# Side-chain substitutions in a minibinder against S-adenosylmethionine decarboxylase

The target was S-adenosylmethionine decarboxylase.

Target sequence: MGVVAIKQIEPAQEVWGIASSIDIYDCDPDKIRDADYIKNFVRDLCDLIDMKRFGETQVVHFGEDEKVAGFSMVQLIETSLISAHFANMTNTTYLDVFSCKPYDPEVVKNFAAGYFGGSTTNINVTYRK

Starting minibinder sequence: NRREELKEEVREVRKKGPSKKQAMAKAANVMLQAGKVDPRALLQKLKGMSVDEILDYALDFLN

A model of the two together, with the target as the first chain:
């Protein structure tokens, strides 16, 4: 059994915030087309990662170009914002969570994938300074 | 063994004396990785538990 070097985050570097870009594939088509379900997801996610919402969750369906049609969502939080687009053609959720209050991007990814019934994910995390 | 790794993550969090929200987030994360779980029902169930009950629930699920 070979020893694999474990990459650790350098603790000394101050970061201003964390931005996670999460793709969730093969989502349940009924869930990503249900505006109230999307609003409930935002409420439950913010509760789970302890983010305070500011104002209403906005969920708007755009359908002019069928290649990208679907709901878009924006939610201001007191520490920045959450947004998403739910693509009808591919049943793919594109979720962005940006916050200067620390949170675990893996929690967000796994919770969102379970919430929308996605089978695979892609995640990119940016540490903003 | 992925399940054993997830059990160890729960045990490590337990050592740190987590808040209820931290315990809920860890439990949800490991359970959602390990199997098909309804996140809405899971959150409702975990809210009714103490920290120790939450972590035990996650460990039992991973067995």
């Amino acid at each position: 059994m070979g020893v694999v070097a474990i990459k650790q985050i350098e603790p000394a570097q101050e970061v201003w915030g964390i931005a996670s870009s999460i793709d969730i594939y093969d989502c349940d088509p009924d869930k990503i087309r249900d505006a109230d379900y999307i609003k409930n997801f935002v409420r439950d996610l913010c509760d789970l990662i302890d983010m305070k919402r500011f104002g209403e969750t906005q969920v708007v369906h755009f359908g002019e170009d069928e290649k990208v049609a679907g709901f878009s969502m924006v939610q201001l939080i007191e520490t920045s914002l959450i947004s998403a687009h739910f693509a009808n053609m591919t049943n793919t959720t594109y979720l962005d969570v940006f916050s200067c209050k620390p949170y675990d991007p893996e929690v967000v990814k796994n919770f969102a994938a379970g919430y929308f019934g996605g089978s695979t994910t892609n995640i990119n995390v940016t540490y903003r300074k | 063994n992925r399940r054993e790794e997830l059990k160890e993550e729960v045990r490590e969090v337990r050592k740190k004396g987590p808040s209820k929200k931290q315990a809920m987030a860890k439990a949800a994360n490991v359970m959602l990785q390990a199997g098909k779980v309804d996140p809405r029902a899971l959150l409702q169930k975990l809210k009714g538990m103490s920290v120790d009950e939450i972590l035990d629930y996650a460990l039992d699920f991973l067995n």

All structures and binding outcomes described here were predicted by computation, and none was measured in an assay.

## 1. Positions 25 and 47

The first design placed leucine at the binder's Ala25 and threonine at its Lys47, a pair predicted to be severely damaging. Ala25, in the second helix, had rested against target Leu48, while Lys47, in the third, had formed a salt bridge with target Asp47. Threonine cannot supply that charge, but no reliable pose emerged to show which substitution was responsible. The starting design remained the running best.

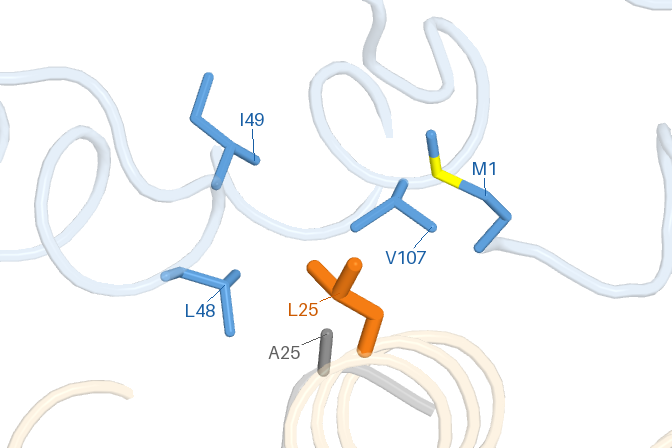
Leucine in place of Ala25 near target Leu48, Ile49 and Val107, with the old side chain gray, the new one orange and target residues blue. The close-ups each come from a single predicted structure, whose polar contacts are dashed; the text counts only contacts that most of the models share.

## 2. Positions 32 and 43

Glutamate in place of Leu32, with aspartate in place of Leu43, was far inferior by the score. Both leucines had touched target Phe111, with Leu32 also reaching Asn110 and Leu43 reaching Asp44. The variant could not be placed with confidence, plausibly because carboxylates are costly to bury against an aromatic ring or beside another acid.

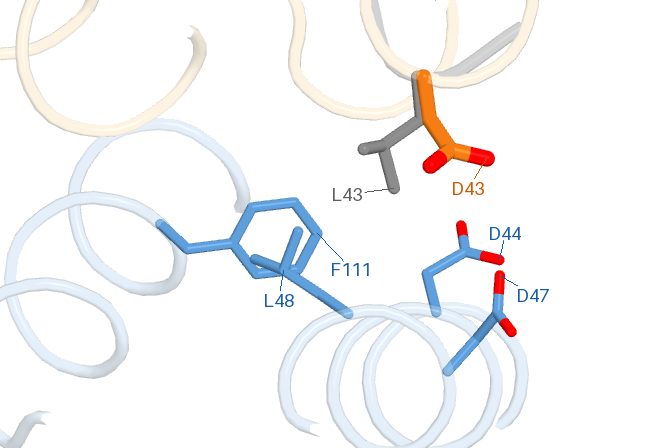
Aspartate in place of Leu43, laid onto the earlier pose, with target Asp44, Asp47, Leu48 and Phe111.

## 3. Positions 43 and 47

Phenylalanine in place of Leu43 and proline in place of Lys47 were together predicted to be strongly deleterious. The binding geometry became uncertain. Proline removed the charge that had paired with target Asp47 and may have distorted the third helix, so the result said little about phenylalanine itself.

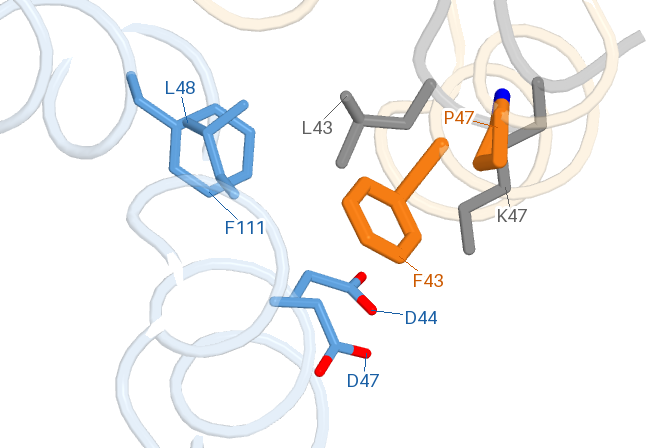
Phenylalanine at 43 and proline at 47, with target Asp44, Asp47, Leu48 and Phe111.

## 4. Positions 29 and 33

With proline in place of Asn29 and lysine in place of Gln33, the design was inferior by the score. Asn29 had lain against target Val107 and hydrogen-bonded to Asn110, which the binder's Gln33 also touched. No dependable pose was found. Proline cannot make that side-chain bond and fits poorly within helices, although lysine may have contributed too.

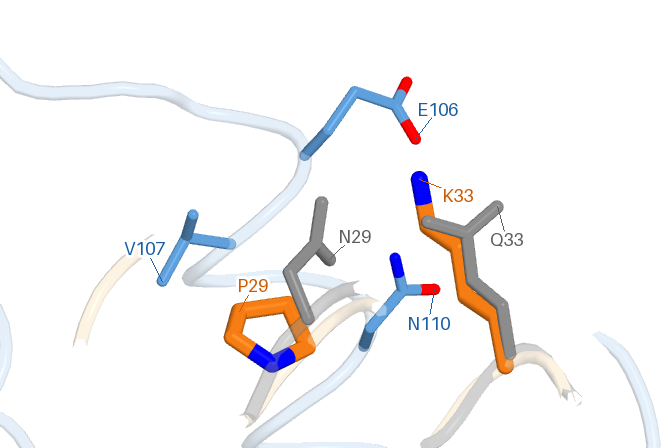
Proline at 29 and lysine at 33, laid onto the earlier pose, with target Glu106, Val107 and Asn110.

## 5. Position 40

Methionine in place of Arg40 was predicted to be damaging. The arginine had lain against target Tyr37 and Tyr115, close to the like charge of target Arg43. Removing that possible repulsion left the complex poorly defined, suggesting that the guanidinium group gained more from the tyrosines than it lost to the neighbouring charge.

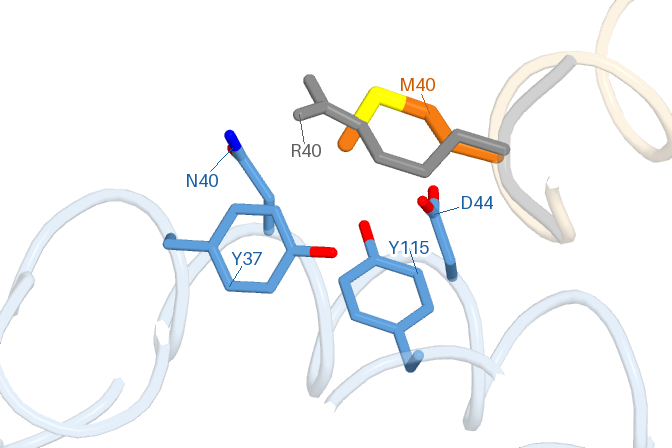
Methionine in place of Arg40, with target Tyr37, Asn40, Asp44 and Tyr115.

## 6. Positions 21 and 25

Arginine in place of Lys21, combined with methionine in place of Ala25, proved inferior by the score. Lys21, in the second helix, had formed salt bridges with target Asp47 and Asp50 and a hydrogen bond to the Asp47 backbone. Although the charge was preserved, the pose was unresolved. Either the broader arginine tip or the methionine beside target Leu48 may have fitted badly.

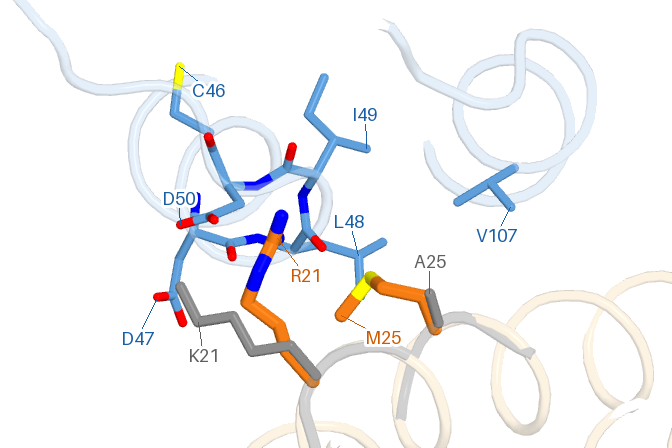
Arginine at 21 and methionine at 25, laid onto the earlier pose, with target Asp47, Leu48, Asp50 and Val107.

## 7. Positions 39 and 43

Alanine in place of Pro39 and tyrosine in place of Leu43 were predicted to be highly advantageous, and this design became the running best.

Ala39, early in the third helix, kept the proline's contacts with target Phe111, Gly114 and Tyr115 and added a backbone-to-backbone hydrogen bond with Gly114. Unlike proline, alanine has an amide hydrogen to donate. Tyr43 retained the leucine's contacts with target Asp44 and Phe111, extended to Leu48 and Asp47, and hydrogen-bonded to the latter. A ring with a polar tip appeared to suit this patch of hydrophobic and acidic residues. The binder's Lys21 also gained packing against target Asp47. How the benefit divided between the two substitutions was not established.

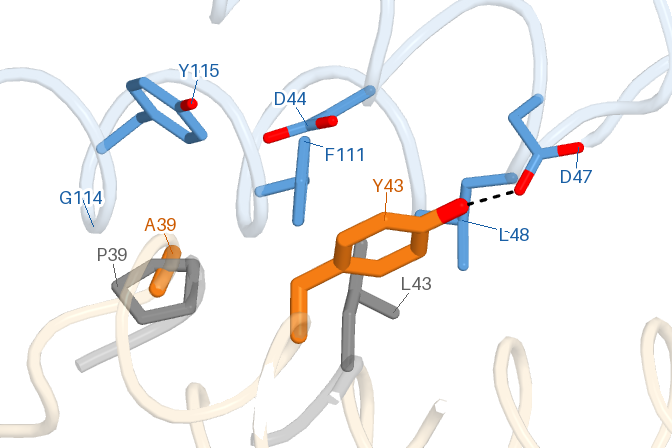
Tyrosine at 43 and alanine at 39, with target Asp44, Asp47, Leu48, Phe111, Gly114 and Tyr115.

## 8. Position 43

Arginine in place of Tyr43 was far inferior to the running best by the score. A cation might have been expected to suit target Asp44 and Asp47, yet no convincing complex resulted. The tyrosine ring's fit against target Leu48 and Phe111 probably mattered more than complementary charge.

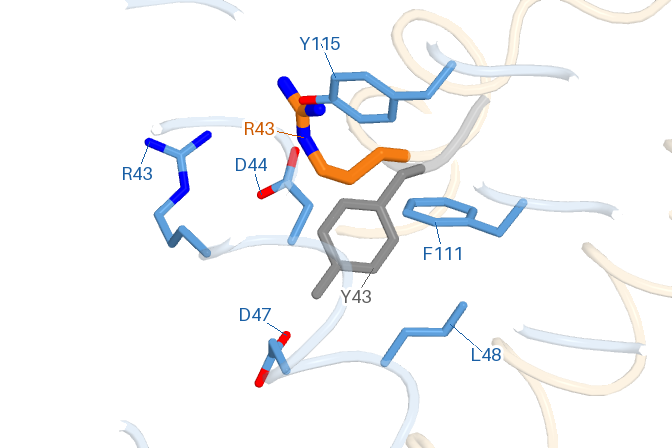
Arginine in place of Tyr43, laid onto the earlier pose, with target Asp44, Asp47, Leu48 and Phe111.

## 9. Positions 24 and 43

Tyrosine in place of Met24, with alanine in place of Tyr43, was predicted to be strongly deleterious. Met24, in the second helix, had only grazed target Leu48, whereas Tyr43 had been central to the interface. Loss of the ring at 43 was the likelier reason that no reliable pose formed, though the added bulk at 24 was not tested separately.

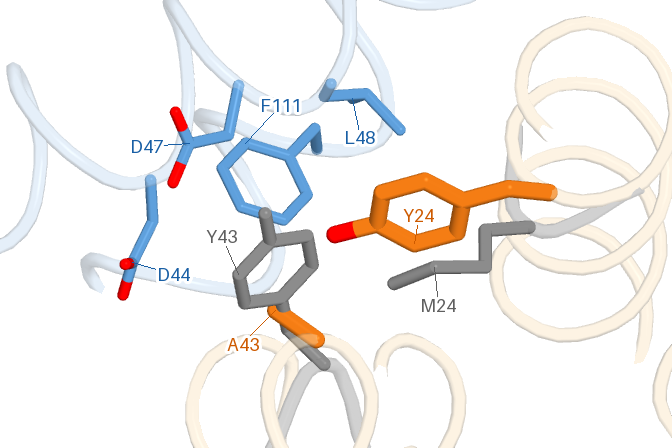
Alanine at 43 and tyrosine at 24, with target Asp44, Asp47, Leu48 and Phe111.

## 10. Position 32

Histidine in place of Leu32 was predicted to be severely damaging. The binder shifted, and His32 met target Gly114 instead of Asn110 and Phe111. Binder Lys21 gave up its salt bridge with target Asp47 and its packing against Asp47 and Asp50, moving to Leu48 and Val107, while binder Gln22 hydrogen-bonded to target Asp104. These new contacts evidently did not compensate. A flat, polar ring seemed unable to fill the leucine's seat.

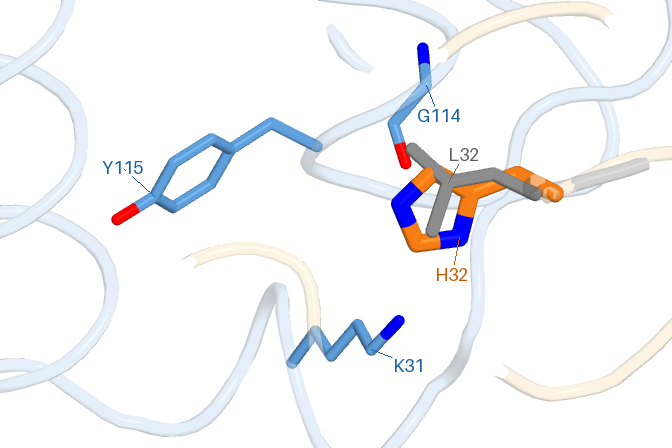
Histidine in place of Leu32, with the old binder laid onto the new pose, near target Lys31, Gly114 and Tyr115.

## 11. Positions 32 and 33

A design with methionine in place of Leu32 and arginine in place of Gln33 was inferior by the score. The pose moved again. Met32 lay against target Gly114 and Tyr115, and Arg33 found no lasting partner where the glutamine had brushed Asn110. Binder Lys21 traded its Asp47 salt bridge for a hydrogen bond to the backbone of target Leu48, and binder Gln22 again bonded to target Asp104. This alternative placement appeared less favorable than the original.

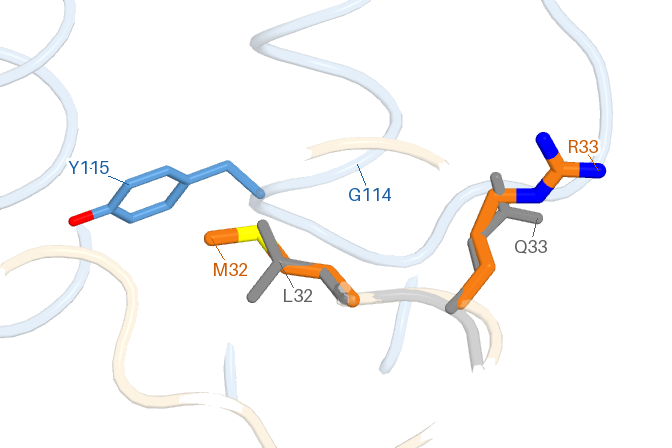
Methionine at 32 and arginine at 33, with the old binder laid onto the new pose, near target Gly114 and Tyr115.

## 12. Positions 32 and 37

Isoleucine in place of Leu32 and alanine in place of Val37 were predicted to be highly deleterious. Ile32 still touched target Asn110 and Phe111, and the loop residue at 37 lost only a marginal contact with target Gly114. Such small changes did not explain the size of the decline. Isoleucine's branching near the helical backbone, or weaker support for the loop, may have been involved.

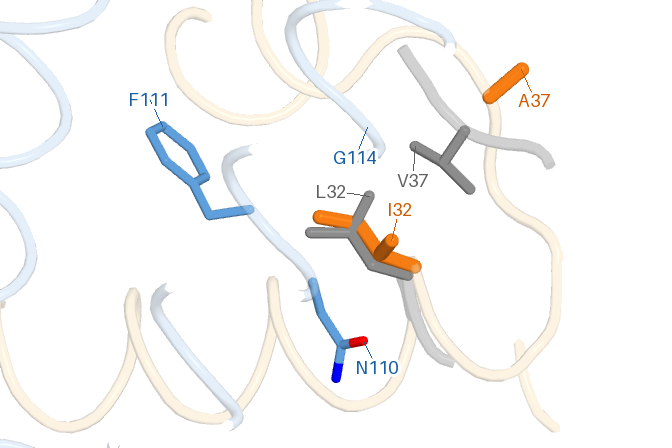
Isoleucine at 32 and alanine at 37, with target Asn110, Phe111 and Gly114.

## 13. Positions 37 and 48

Isoleucine in place of Val37, together with lysine in place of Gly48, was predicted to be beneficial, and both were carried forward in a new running best. The contacts offered no explanation: Ile37 only skimmed target Gly114, as valine had, and position 48 had no steady target partner before or after. The gain may have been internal to the binder, since lysine favors a helix more than glycine does and isoleucine could brace the loop.

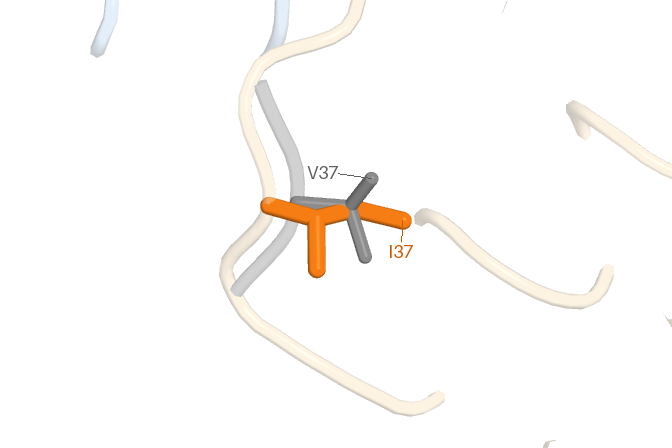
Isoleucine in place of Val37, with no target residue close enough to be drawn.

## 14. Positions 21 and 36

Methionine in place of Lys21 and proline in place of Lys36 gave a design far inferior by the score. Met21 leaned on target Leu48, without the lysine's salt bridges to Asp47 and Asp50 or its backbone hydrogen bond. In the loop, Pro36 lost faint contacts with target Gly117 and Ser119. The missing charge was the more evident cause, although proline may also have altered the loop.

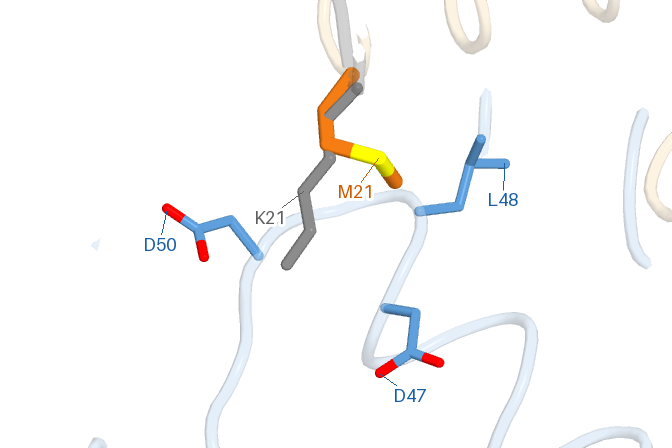
Methionine in place of Lys21, with target Asp47, Leu48 and Asp50.

## 15. Positions 32 and 39

Aspartate in place of Leu32, with proline restored in place of Ala39, was predicted to be severely damaging. No trustworthy pose remained. Either substitution could have contributed, as one put a charge where leucine had met target Phe111 and the other removed the backbone donor available to target Gly114.

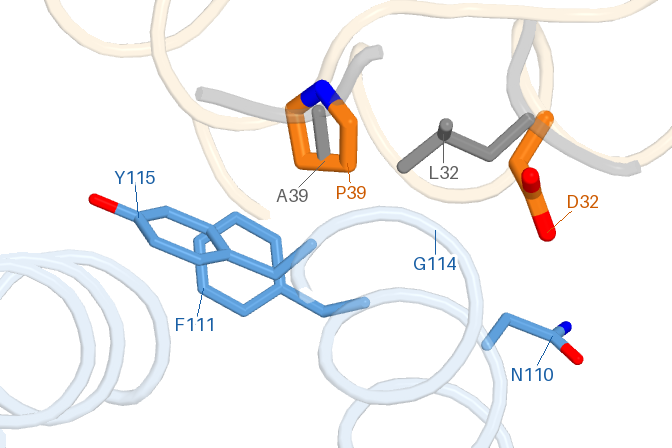
Proline at 39 and aspartate at 32, with target Asn110, Phe111, Gly114 and Tyr115.

## 16. Positions 32 and 44

Methionine in place of Leu32 and arginine in place of Gln44 were strongly deleterious in the prediction. This time Met32 kept the contacts with target Asn110 and Phe111, while Arg44, in the third helix, lost the glutamine's light touch on target Arg43 and Asp44. The contacts alone did not account for so large a drop. A looser fit by methionine and repulsion from target Arg43 were both possible.

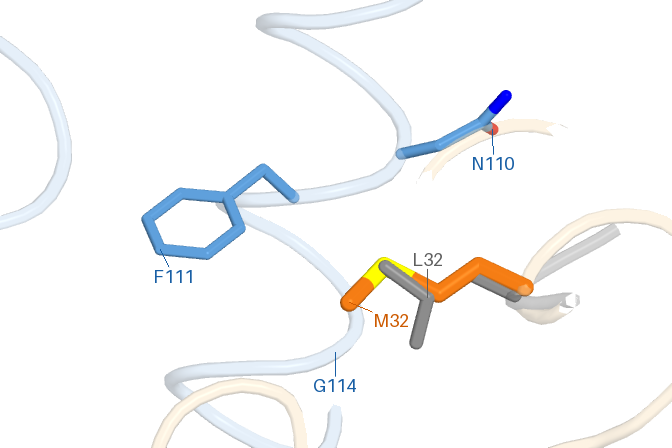
Methionine in place of Leu32, with target Asn110, Phe111 and Gly114.

## 17. Positions 40 and 44

By the score, aspartate in place of Arg40 with phenylalanine in place of Gln44 was far inferior. Arg40 had reached target Tyr37, Asn40 and Tyr115, and the variant had no well-defined pose. Aspartate could in principle attract target Arg43, but was probably too short to cover the tyrosines. The effect of phenylalanine at the polar rim could not be separated.

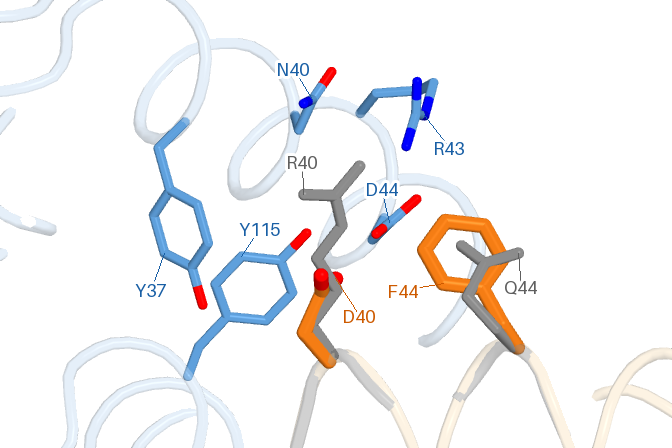
Aspartate at 40 and phenylalanine at 44, laid onto the earlier pose, with target Tyr37, Asn40, Arg43, Asp44 and Tyr115.

## 18. Position 25

Glutamine in place of Ala25 was predicted to be advantageous and was retained. Gln25 kept the contact with target Leu48, reached Val107 and hydrogen-bonded to the Leu48 backbone. The site therefore had room for a longer side chain. Leucine and methionine lack the amide needed for that bond, which may partly explain their earlier results, though each had been paired with another substitution.

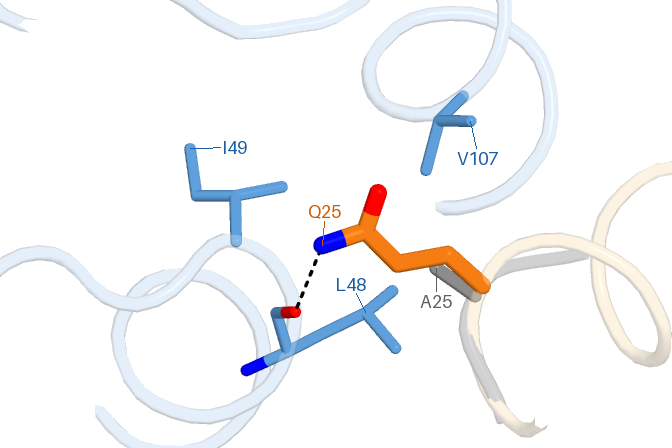
Glutamine in place of Ala25, with target Leu48, Ile49 and Val107.

## 19. What the predictions favored

Design 18 was the best overall, with a confidently modelled interface, and was far superior to the start by the score. It carried Gln25, Ile37, Ala39, Tyr43 and Lys48.

Final sequence: NRREELKEEVREVRKKGPSKKQAMQKAANVMLQAGKIDARALYQKLKKMSVDEILDYALDFLN

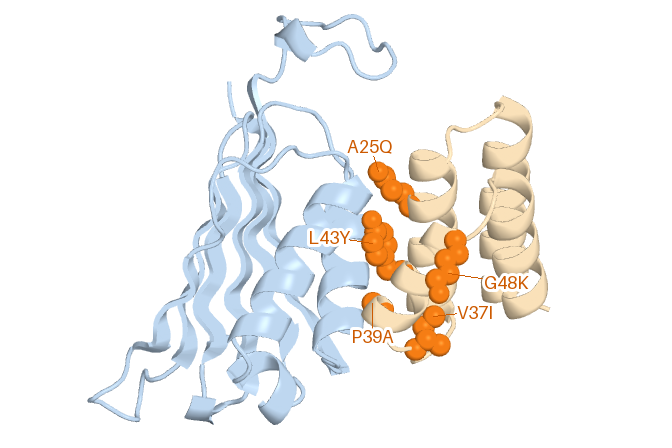
The final complex, with the target pale blue, the binder pale orange and side chains that differ from the start as orange spheres.

The predictions favored a hydrophobic centre around target Phe111 and Leu48, edged by polar contacts. On the binder's second helix, this meant lysine at 21 for target Asp47 and Asp50, glutamine at 25 for the Leu48 backbone, asparagine at 29 for Asn110, and leucine at 32 against Asn110 and Phe111. On the third, it meant a small residue with a free backbone amide at 39 for target Gly114, arginine at 40 against Tyr37 and Tyr115, and tyrosine at 43 across Asp44, Asp47, Leu48 and Phe111. Tyr43's hydrogen bond was not evident in the final model, so its packing may have been the more durable contribution. Ile37 and Lys48 were favored as a pair, perhaps for supporting the binder's fold.

The predictions argued against charged residues at 32 or 43, loss of the positive charge at 21 or 40, and proline at 29, 39 or 47, although much of this evidence came from paired substitutions. Every design that replaced Leu32 was inferior by the score, even when the replacement was hydrophobic, suggesting that this part of the target required a particular shape as well as a nonpolar side chain.